The surface that this nanobody covered on barrier-to-autointegration factor 1, from Rhabditida, was a largely hydrophobic patch of helices, bordered by loops and a few charged side chains.

Target sequence: MSTSVKHREFIGEPMGDKEVTAIAGIGETYGKKLAEKGYDKAYVLLGQFLLLKKDQEIFIDWLKEEVGVSAQHGKNAAACLHEWTEQYM

Starting nanobody: QVQLQESGGGLVQAGGSLRLSCTTSGLESIALLYSWFRQAPGEEREFVGAILDFNGRTDYADSVKGRFTISRDNAKNTFYLQMNSLKTEDTAVYYCAAMVIPIGPGFPVRQYWGQGTQVTVSS

Modelled complex:
Amino acid sequence: MSTSVKHREFIGEPMGDKEVTAIAGIGETYGKKLAEKGYDKAYVLLGQFLLLKKDQEIFIDWLKEEVGVSAQHGKNAAACLHEWTEQYM
Amino acid sequence: QVQLQESGGGLVQAGGSLRLSCTTSGLESIALLYSWFRQAPGEEREFVGAILDFNGRTDYADSVKGRFTISRDNAKNTFYLQMNSLKTEDTAVYYCAAMVIPIGPGFPVRQYWGQGTQVTVSS
Repeated sequence: MSTSVKHREFIGEPMGDKEVTAIAGIGETYGKKLAEKGYDKAYVLLGQFLLLKKDQEIFIDWLKEEVGVSAQHGKNAAACLHEWTEQYM
Repeated sequence: QVQLQESGGGLVQAGGSLRLSCTTSGLESIALLYSWFRQAPGEEREFVGAILDFNGRTDYADSVKGRFTISRDNAKNTFYLQMNSLKTEDTAVYYCAAMVIPIGPGFPVRQYWGQGTQVTVSS
């Protein structure tokens, strides 16, 4: 899978208290909408991904329903979180 | 040190209800997810349901949807499994679990387990 610099930076270290916009695929627009719903930290969105048992398709659909995230941006976010869990879980 | 303790297990007739409690202590990290699992004799441990700590959203295994409800009381460091319309196939040892993430460098997500509490549903 081709990955962005943002993706590689995110998975290169534990996430700590980084903003949700640190996750690949989540830019300022989607990040603001997520933050308005309480998903302002990367670890909060990780929690949602884990609640969905790391099912990338369900997570992508959830992002679309919750804040209108496009399919491609949702795929990027799901892949980013998945790979992070493979390295740090 | 993180510790989880289940209580509330016992014997109940089919169609009945039971509420399990899980008390947590020693959480020095961010709790992401609280979960219940169960294990029947000779079976692998199976997921029952989970609740996301920060907003209370839940997810359940198909076999228990509509019958079981997870809730939490952060003031008491306790979360619950309300089991209604119990069936004999719900007989199992029930385990609570907490998934936490430390804030700071180098510590991966950890999952901690309780010791289990027996639930027996008689026909």

All structures and outcomes here came from computation, and none was measured experimentally. Numbering runs sequentially along each chain, not by an antibody scheme. Substitutions were always in the binder, and each candidate was built from, and compared with, the best design so far.

The first candidate carried Leu32Gln/Phe54Ile/Asn55Tyr. In CDR1, Leu32 had touched the target's Tyr43 and Leu46; in CDR2, Phe54 had covered target Gly38, Tyr39 and Val44, and Asn55 had hydrogen-bonded to Tyr39. Predicted binding was far weaker. The complex could not be modelled reliably, so the cause remained uncertain.

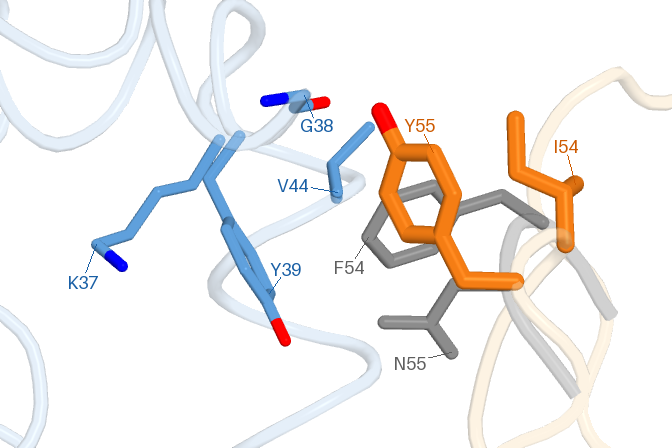
Phe54Ile/Asn55Tyr overlaid on the earlier pose near target Tyr39 and Val44, with old side chains gray, new ones orange and target residues blue. Only one of the repeated predictions is pictured each time, with dashes for its possible hydrogen bonds; only those that persist from model to model count as bonds in the text.

Phe107Trp/Pro108Arg changed CDR3, where Phe107 had lacked a steady partner and Pro108 had grazed the target's Tyr88. The pair was predicted to be beneficial and was kept. Trp107 reached target Pro14 and Gly16, while Arg108 lay along Tyr88 and hydrogen-bonded to the Gln87 backbone. Both larger side chains probably helped by spanning gaps.

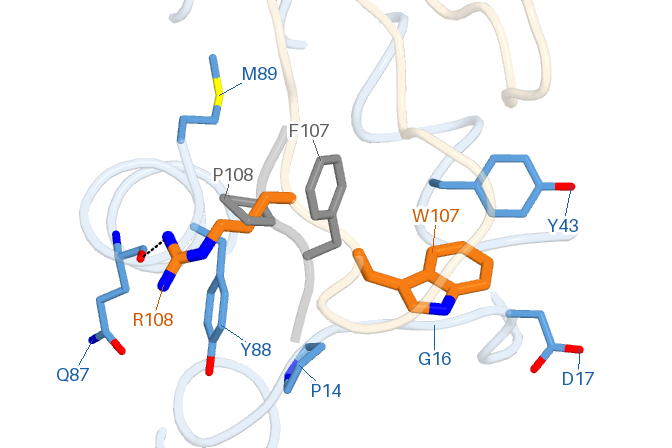
Phe107Trp/Pro108Arg with target Pro14, Gly16, Gln87 and Tyr88.

Asn55Glu/Arg108Ile replaced the residues that hydrogen-bonded to target Tyr39 and Gln87. It was predicted to diminish binding greatly. Both bonds vanished and the new side chains only brushed the target, suggesting that one or both sites favored a hydrogen-bond donor.

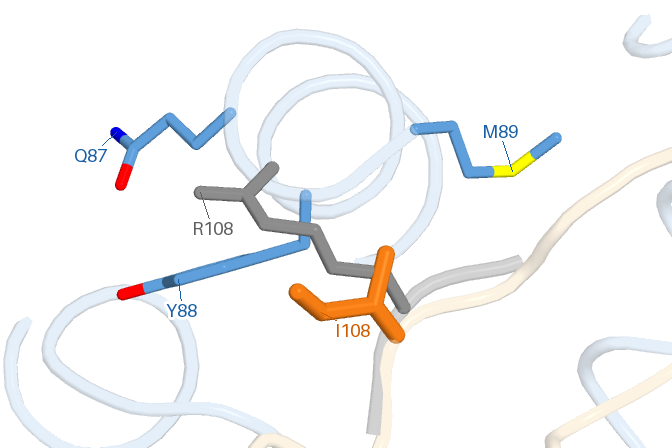
Arg108Ile beside target Gln87 and Tyr88.

Ile30Trp/Leu32Trp enlarged two CDR1 residues: Ile30 had rested on the target's Tyr43, and Leu32 now only skimmed Tyr43, Leu46 and Leu50. Predicted binding was weaker. Trp32 met target Leu46, Gly47 and Leu50, but Trp30 found no lasting partner, so the added bulk may have cost CDR1 its hold on Tyr43.

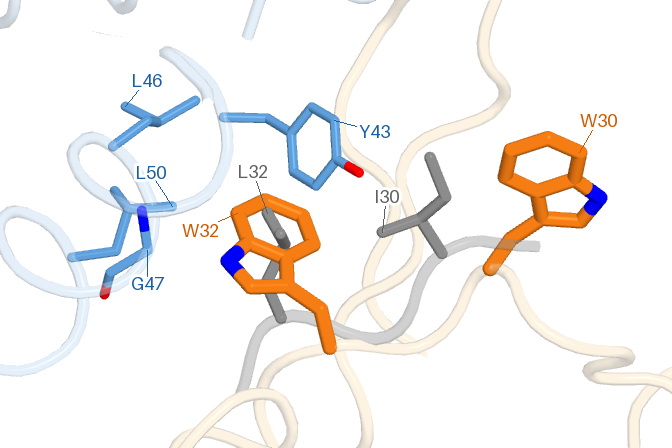
Ile30Trp/Leu32Trp near target Tyr43, Leu46 and Leu50.

In Phe54Asp/Arg57Glu/Gly106Pro, Phe54 had covered target Gly38, Tyr39 and Val44, Arg57 had formed a salt bridge with Glu66, and Gly106 had lightly touched Pro14 and Tyr88. The set was predicted to be highly deleterious, and no trustworthy complex emerged. The new acids may have been repelled by the target's Asp40 and Glu66, or proline may have distorted CDR3.

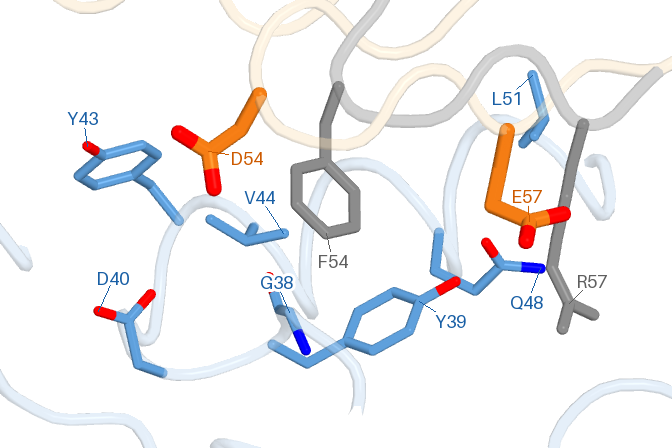
Phe54Asp/Arg57Glu near target Tyr39, Asp40 and Val44.

Leu52Ile/Ile101Ser altered the binder's Leu52, which sat on target Gly47 and Gln48, and Ile101, which grazed Tyr43. It was predicted to weaken binding sharply. Ile52 kept those partners and added target Leu51, and Ser101 still grazed Tyr43, but binder residues 30, 54 and 107 each lost a contact. The loops may have shifted.

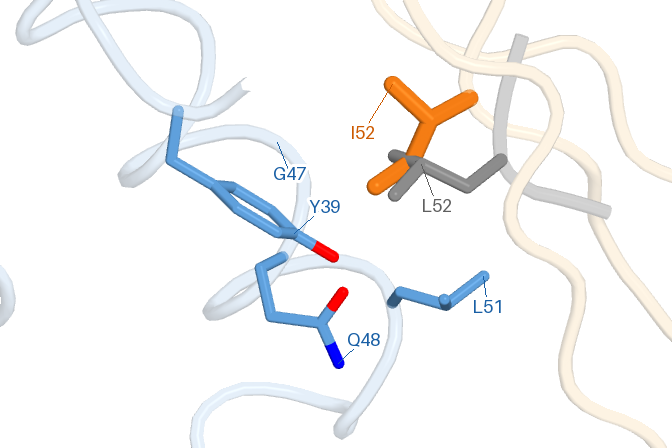
Leu52Ile against target Gly47, Gln48 and Leu51.

Next came Ile51Leu/Phe54Trp/Val109Ile. The binder's Ile51 had scarcely met the target's Leu51, and Phe54 had covered Gly38, Tyr39 and Val44. Val109 had nestled against target Trp84 and Met89, with a backbone hydrogen bond to Tyr88. The combination was predicted to be harmful. Positions 54 and 109 kept their partners, Ile109 added target Leu46, and position 51 lost only a faint touch, so the contacts did not explain the result.

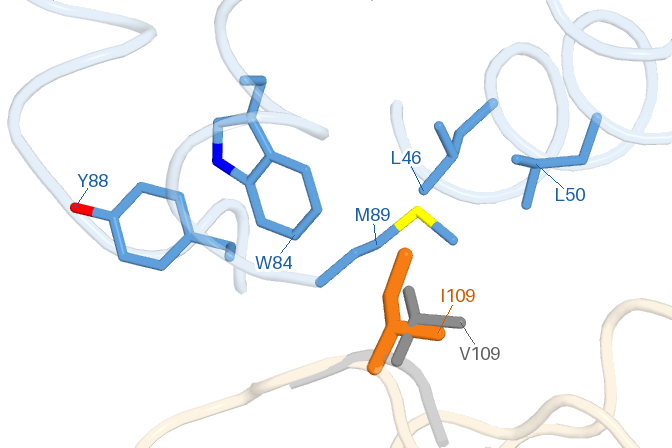
Val109Ile among target Leu46, Trp84, Tyr88 and Met89.

Phe54Tyr/Ile101Leu added a hydroxyl to the ring over target Gly38, Tyr39 and Val44, and reshaped the residue grazing Tyr43. Predicted binding was stronger, and both were carried forward. Tyr54 hydrogen-bonded to target Asp40 and lay on Tyr43 and Val44, while Leu101 reached Tyr43 and Trp84. Either the new bond or the closer hydrophobic fit could account for the gain.

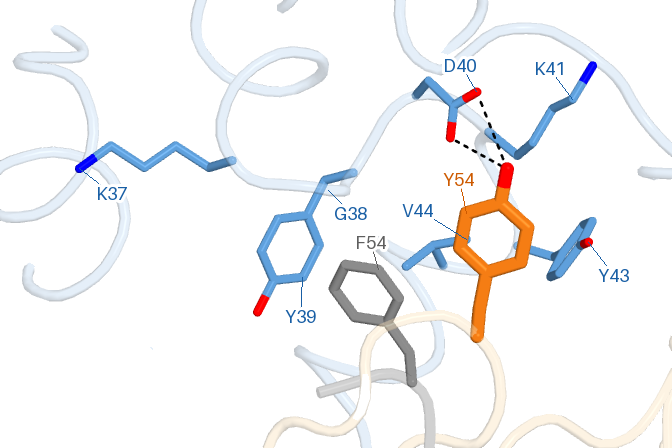
Phe54Tyr with target Asp40, Tyr43 and Val44.

Leu33Phe/Tyr54Ala/Arg57Tyr replaced Leu33, which touched target Leu50, the new Tyr54 with its bond to Asp40, and Arg57, which bonded to Tyr39 and Glu66. It was predicted to boost binding and became the best design so far. Phe33 spread over target Gly47, Leu50 and Leu51, Tyr57 met Gln48, Leu51 and Trp62, and Ala54 retained only Val44. Burying hydrophobic surface under two rings apparently outweighed the lost polar bonds.

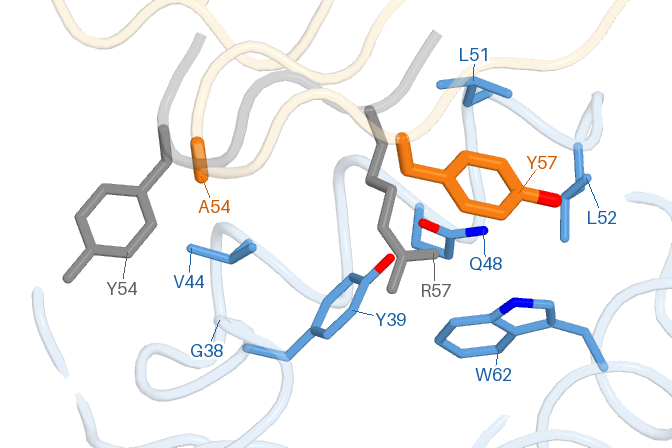
Tyr54Ala/Arg57Tyr near target Val44, Gln48, Leu51 and Trp62.

Leu32Gln/Ile51Thr/Asp59Thr changed Leu32, then on target Tyr43, Leu46 and Gly47, along with Ile51 and Asp59, which respectively grazed and leaned on the target's Leu51. Predicted binding was much weaker. Gln32 and Thr59 made only glancing contact, Thr51 made no steady one, and Tyr57 left target Trp62. Polar glutamine was plausibly a poor match for the greasy helix.

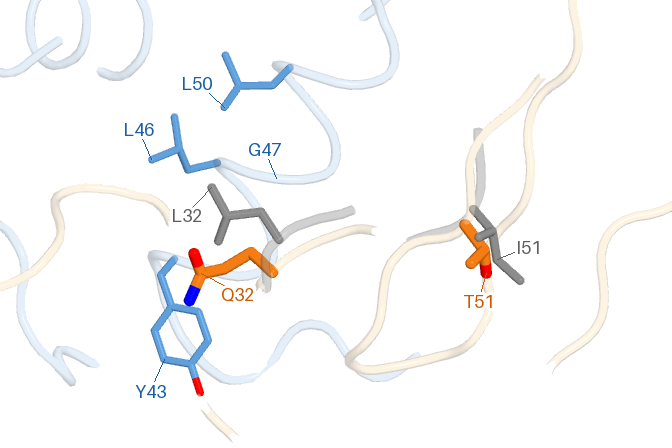
Leu32Gln/Ile51Thr with target Tyr43, Leu46 and Gly47.

Phe33Leu/Tyr57Leu exchanged the rings flanking the target's Leu51 for leucines. This was predicted to be very harmful. Leu33 lost target Gly47, and Leu57 lost Gln48 and Trp62. Hydrophobicity alone seemed insufficient without the breadth of a ring at one or both positions.

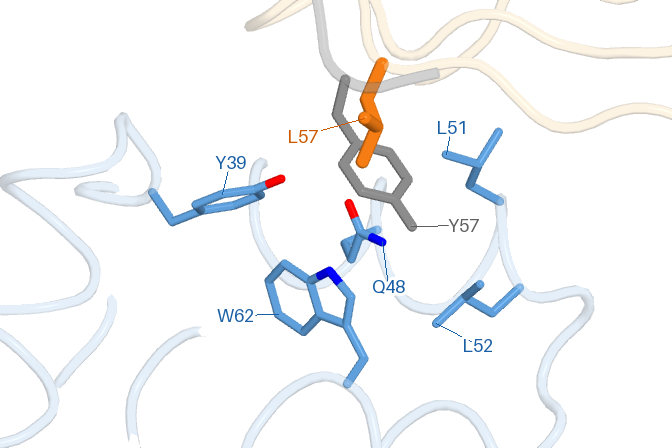
Tyr57Leu near target Gln48, Leu51 and Trp62.

Ser29Phe/Pro102Asp involved CDR1 and CDR3 residues that had no consistent contact with the target. It was predicted to strengthen binding and was retained. Neither new residue found a steady partner, although neighboring Leu101 settled on target Tyr43. The contacts offered little explanation, and an effect on loop shape was only a possibility.

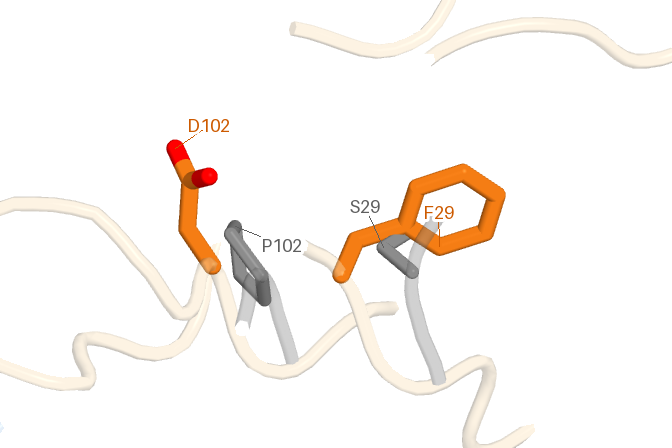
Ser29Phe/Pro102Asp, with no target residue close enough to be drawn.

Tyr57Arg/Val109Ala replaced the ring on target Gln48, Leu51 and Trp62, and shortened the residue against Leu50, Trp84 and Met89. The pair was predicted to be deleterious. Arg57 regained its salt bridge with target Glu66 but lost the ring's partners and approached the like-charged Lys37. Ala109 kept its backbone bond but lost target Leu50. Reduced hydrophobic coverage was a likely cause.

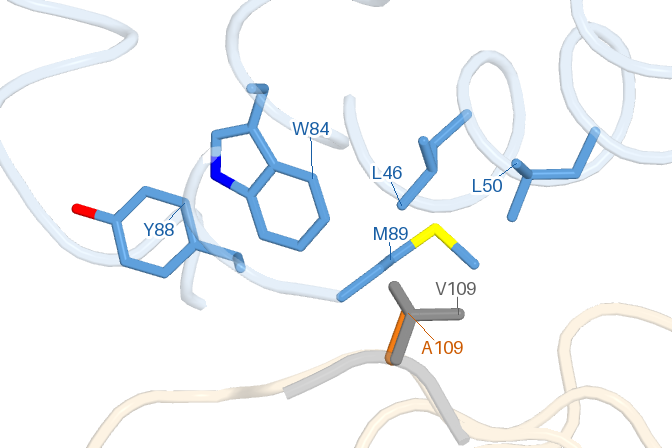
Val109Ala among target Leu50, Trp84, Tyr88 and Met89.

Leu32Ile/Leu101Gln changed two leucines on the target's Tyr43, with Leu32 also touching Leu46 and Gly47. It was predicted to be neutral and was not adopted. Ile32 sat more loosely, while Gln101 hydrogen-bonded to the backbone of target Gly16, perhaps offsetting the loss.

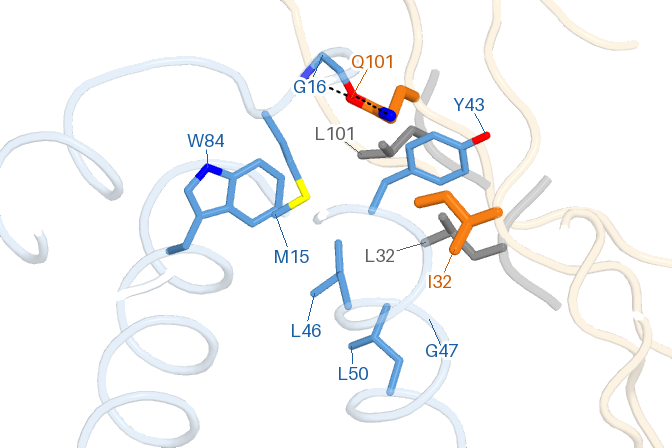
Leu32Ile/Leu101Gln with target Gly16, Tyr43 and Leu46.

Leu32Val/Asp59Ser shortened Leu32, on target Tyr43, Leu46 and Gly47, and Asp59, which now only brushed Leu51 and Lys53. It was predicted to diminish binding. Val32 lost target Leu46, Ser59 lost Lys53, and Val109's backbone bond to Tyr88 disappeared. Valine may have been too short to fill the space against the helix.

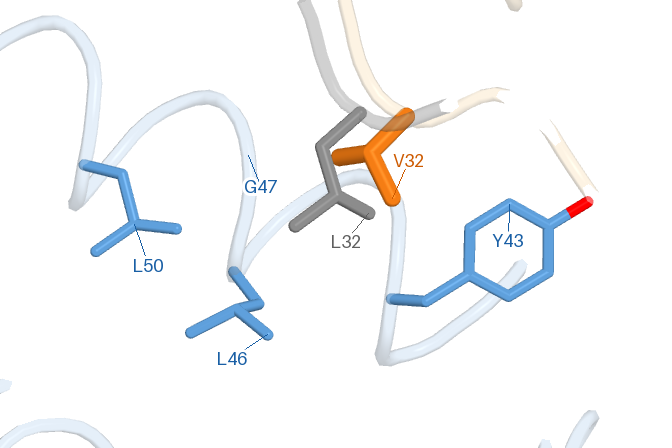
Leu32Val beside target Tyr43, Leu46 and Gly47.

Tyr57Asp/Leu101Phe replaced Tyr57, on target Gln48, Leu51 and Trp62, and Leu101, on Tyr43. Predicted binding was far weaker. Phe101 added target Met15 and Trp84, but Asp57 made only a hydrogen bond to Tyr39, and Val109 lost its backbone bond. Those losses probably outweighed the extra contact in CDR3.

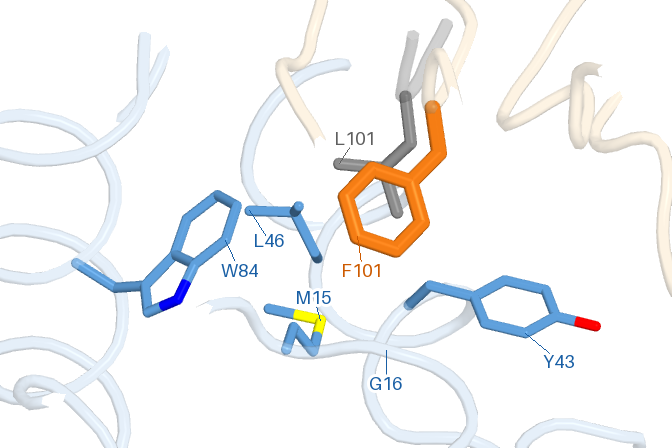
Leu101Phe among target Met15, Tyr43 and Trp84.

The best design overall was the candidate that introduced Ser29Phe/Pro102Asp. It carried Ser29Phe/Leu33Phe/Phe54Ala/Arg57Tyr/Ile101Leu/Pro102Asp/Phe107Trp/Pro108Arg, had a confidently modelled interface, and was predicted to bind far more strongly than the starting nanobody.

Final sequence: QVQLQESGGGLVQAGGSLRLSCTTSGLEFIALFYSWFRQAPGEEREFVGAILDANGYTDYADSVKGRFTISRDNAKNTFYLQMNSLKTEDTAVYYCAAMVLDIGPGWRVRQYWGQGTQVTVSS

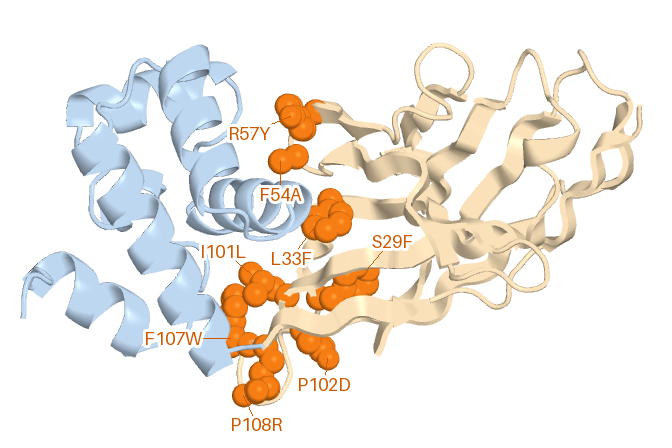
The whole final complex, with the target pale blue, the binder pale orange and the side chains that differ from the start as orange spheres.

Because substitutions came in groups, no single one could be credited with certainty. Together, the predictions favored broad hydrophobic coverage of the target helix from Tyr43 to Leu51, with aromatic rings at binder positions 33 and 57 and aliphatic side chains at 30, 32 and 52. Position 54 could be as small as alanine, while Asn55 supplied hydrogen bonds to target Tyr39 and the Lys37 backbone. In CDR3, they favored Trp107 on target Pro14 and Gly16, Arg108 along Tyr88, and Val109 against Leu50, Trp84 and Met89 with its backbone bonded to Tyr88. Leu101 on target Tyr43 appeared more replaceable. The predictions argued against acidic residues at binder positions 54, 55 and 57, glutamine or valine at 32, paired tryptophans at 30 and 32, and giving up aromatic coverage around the target's Leu51.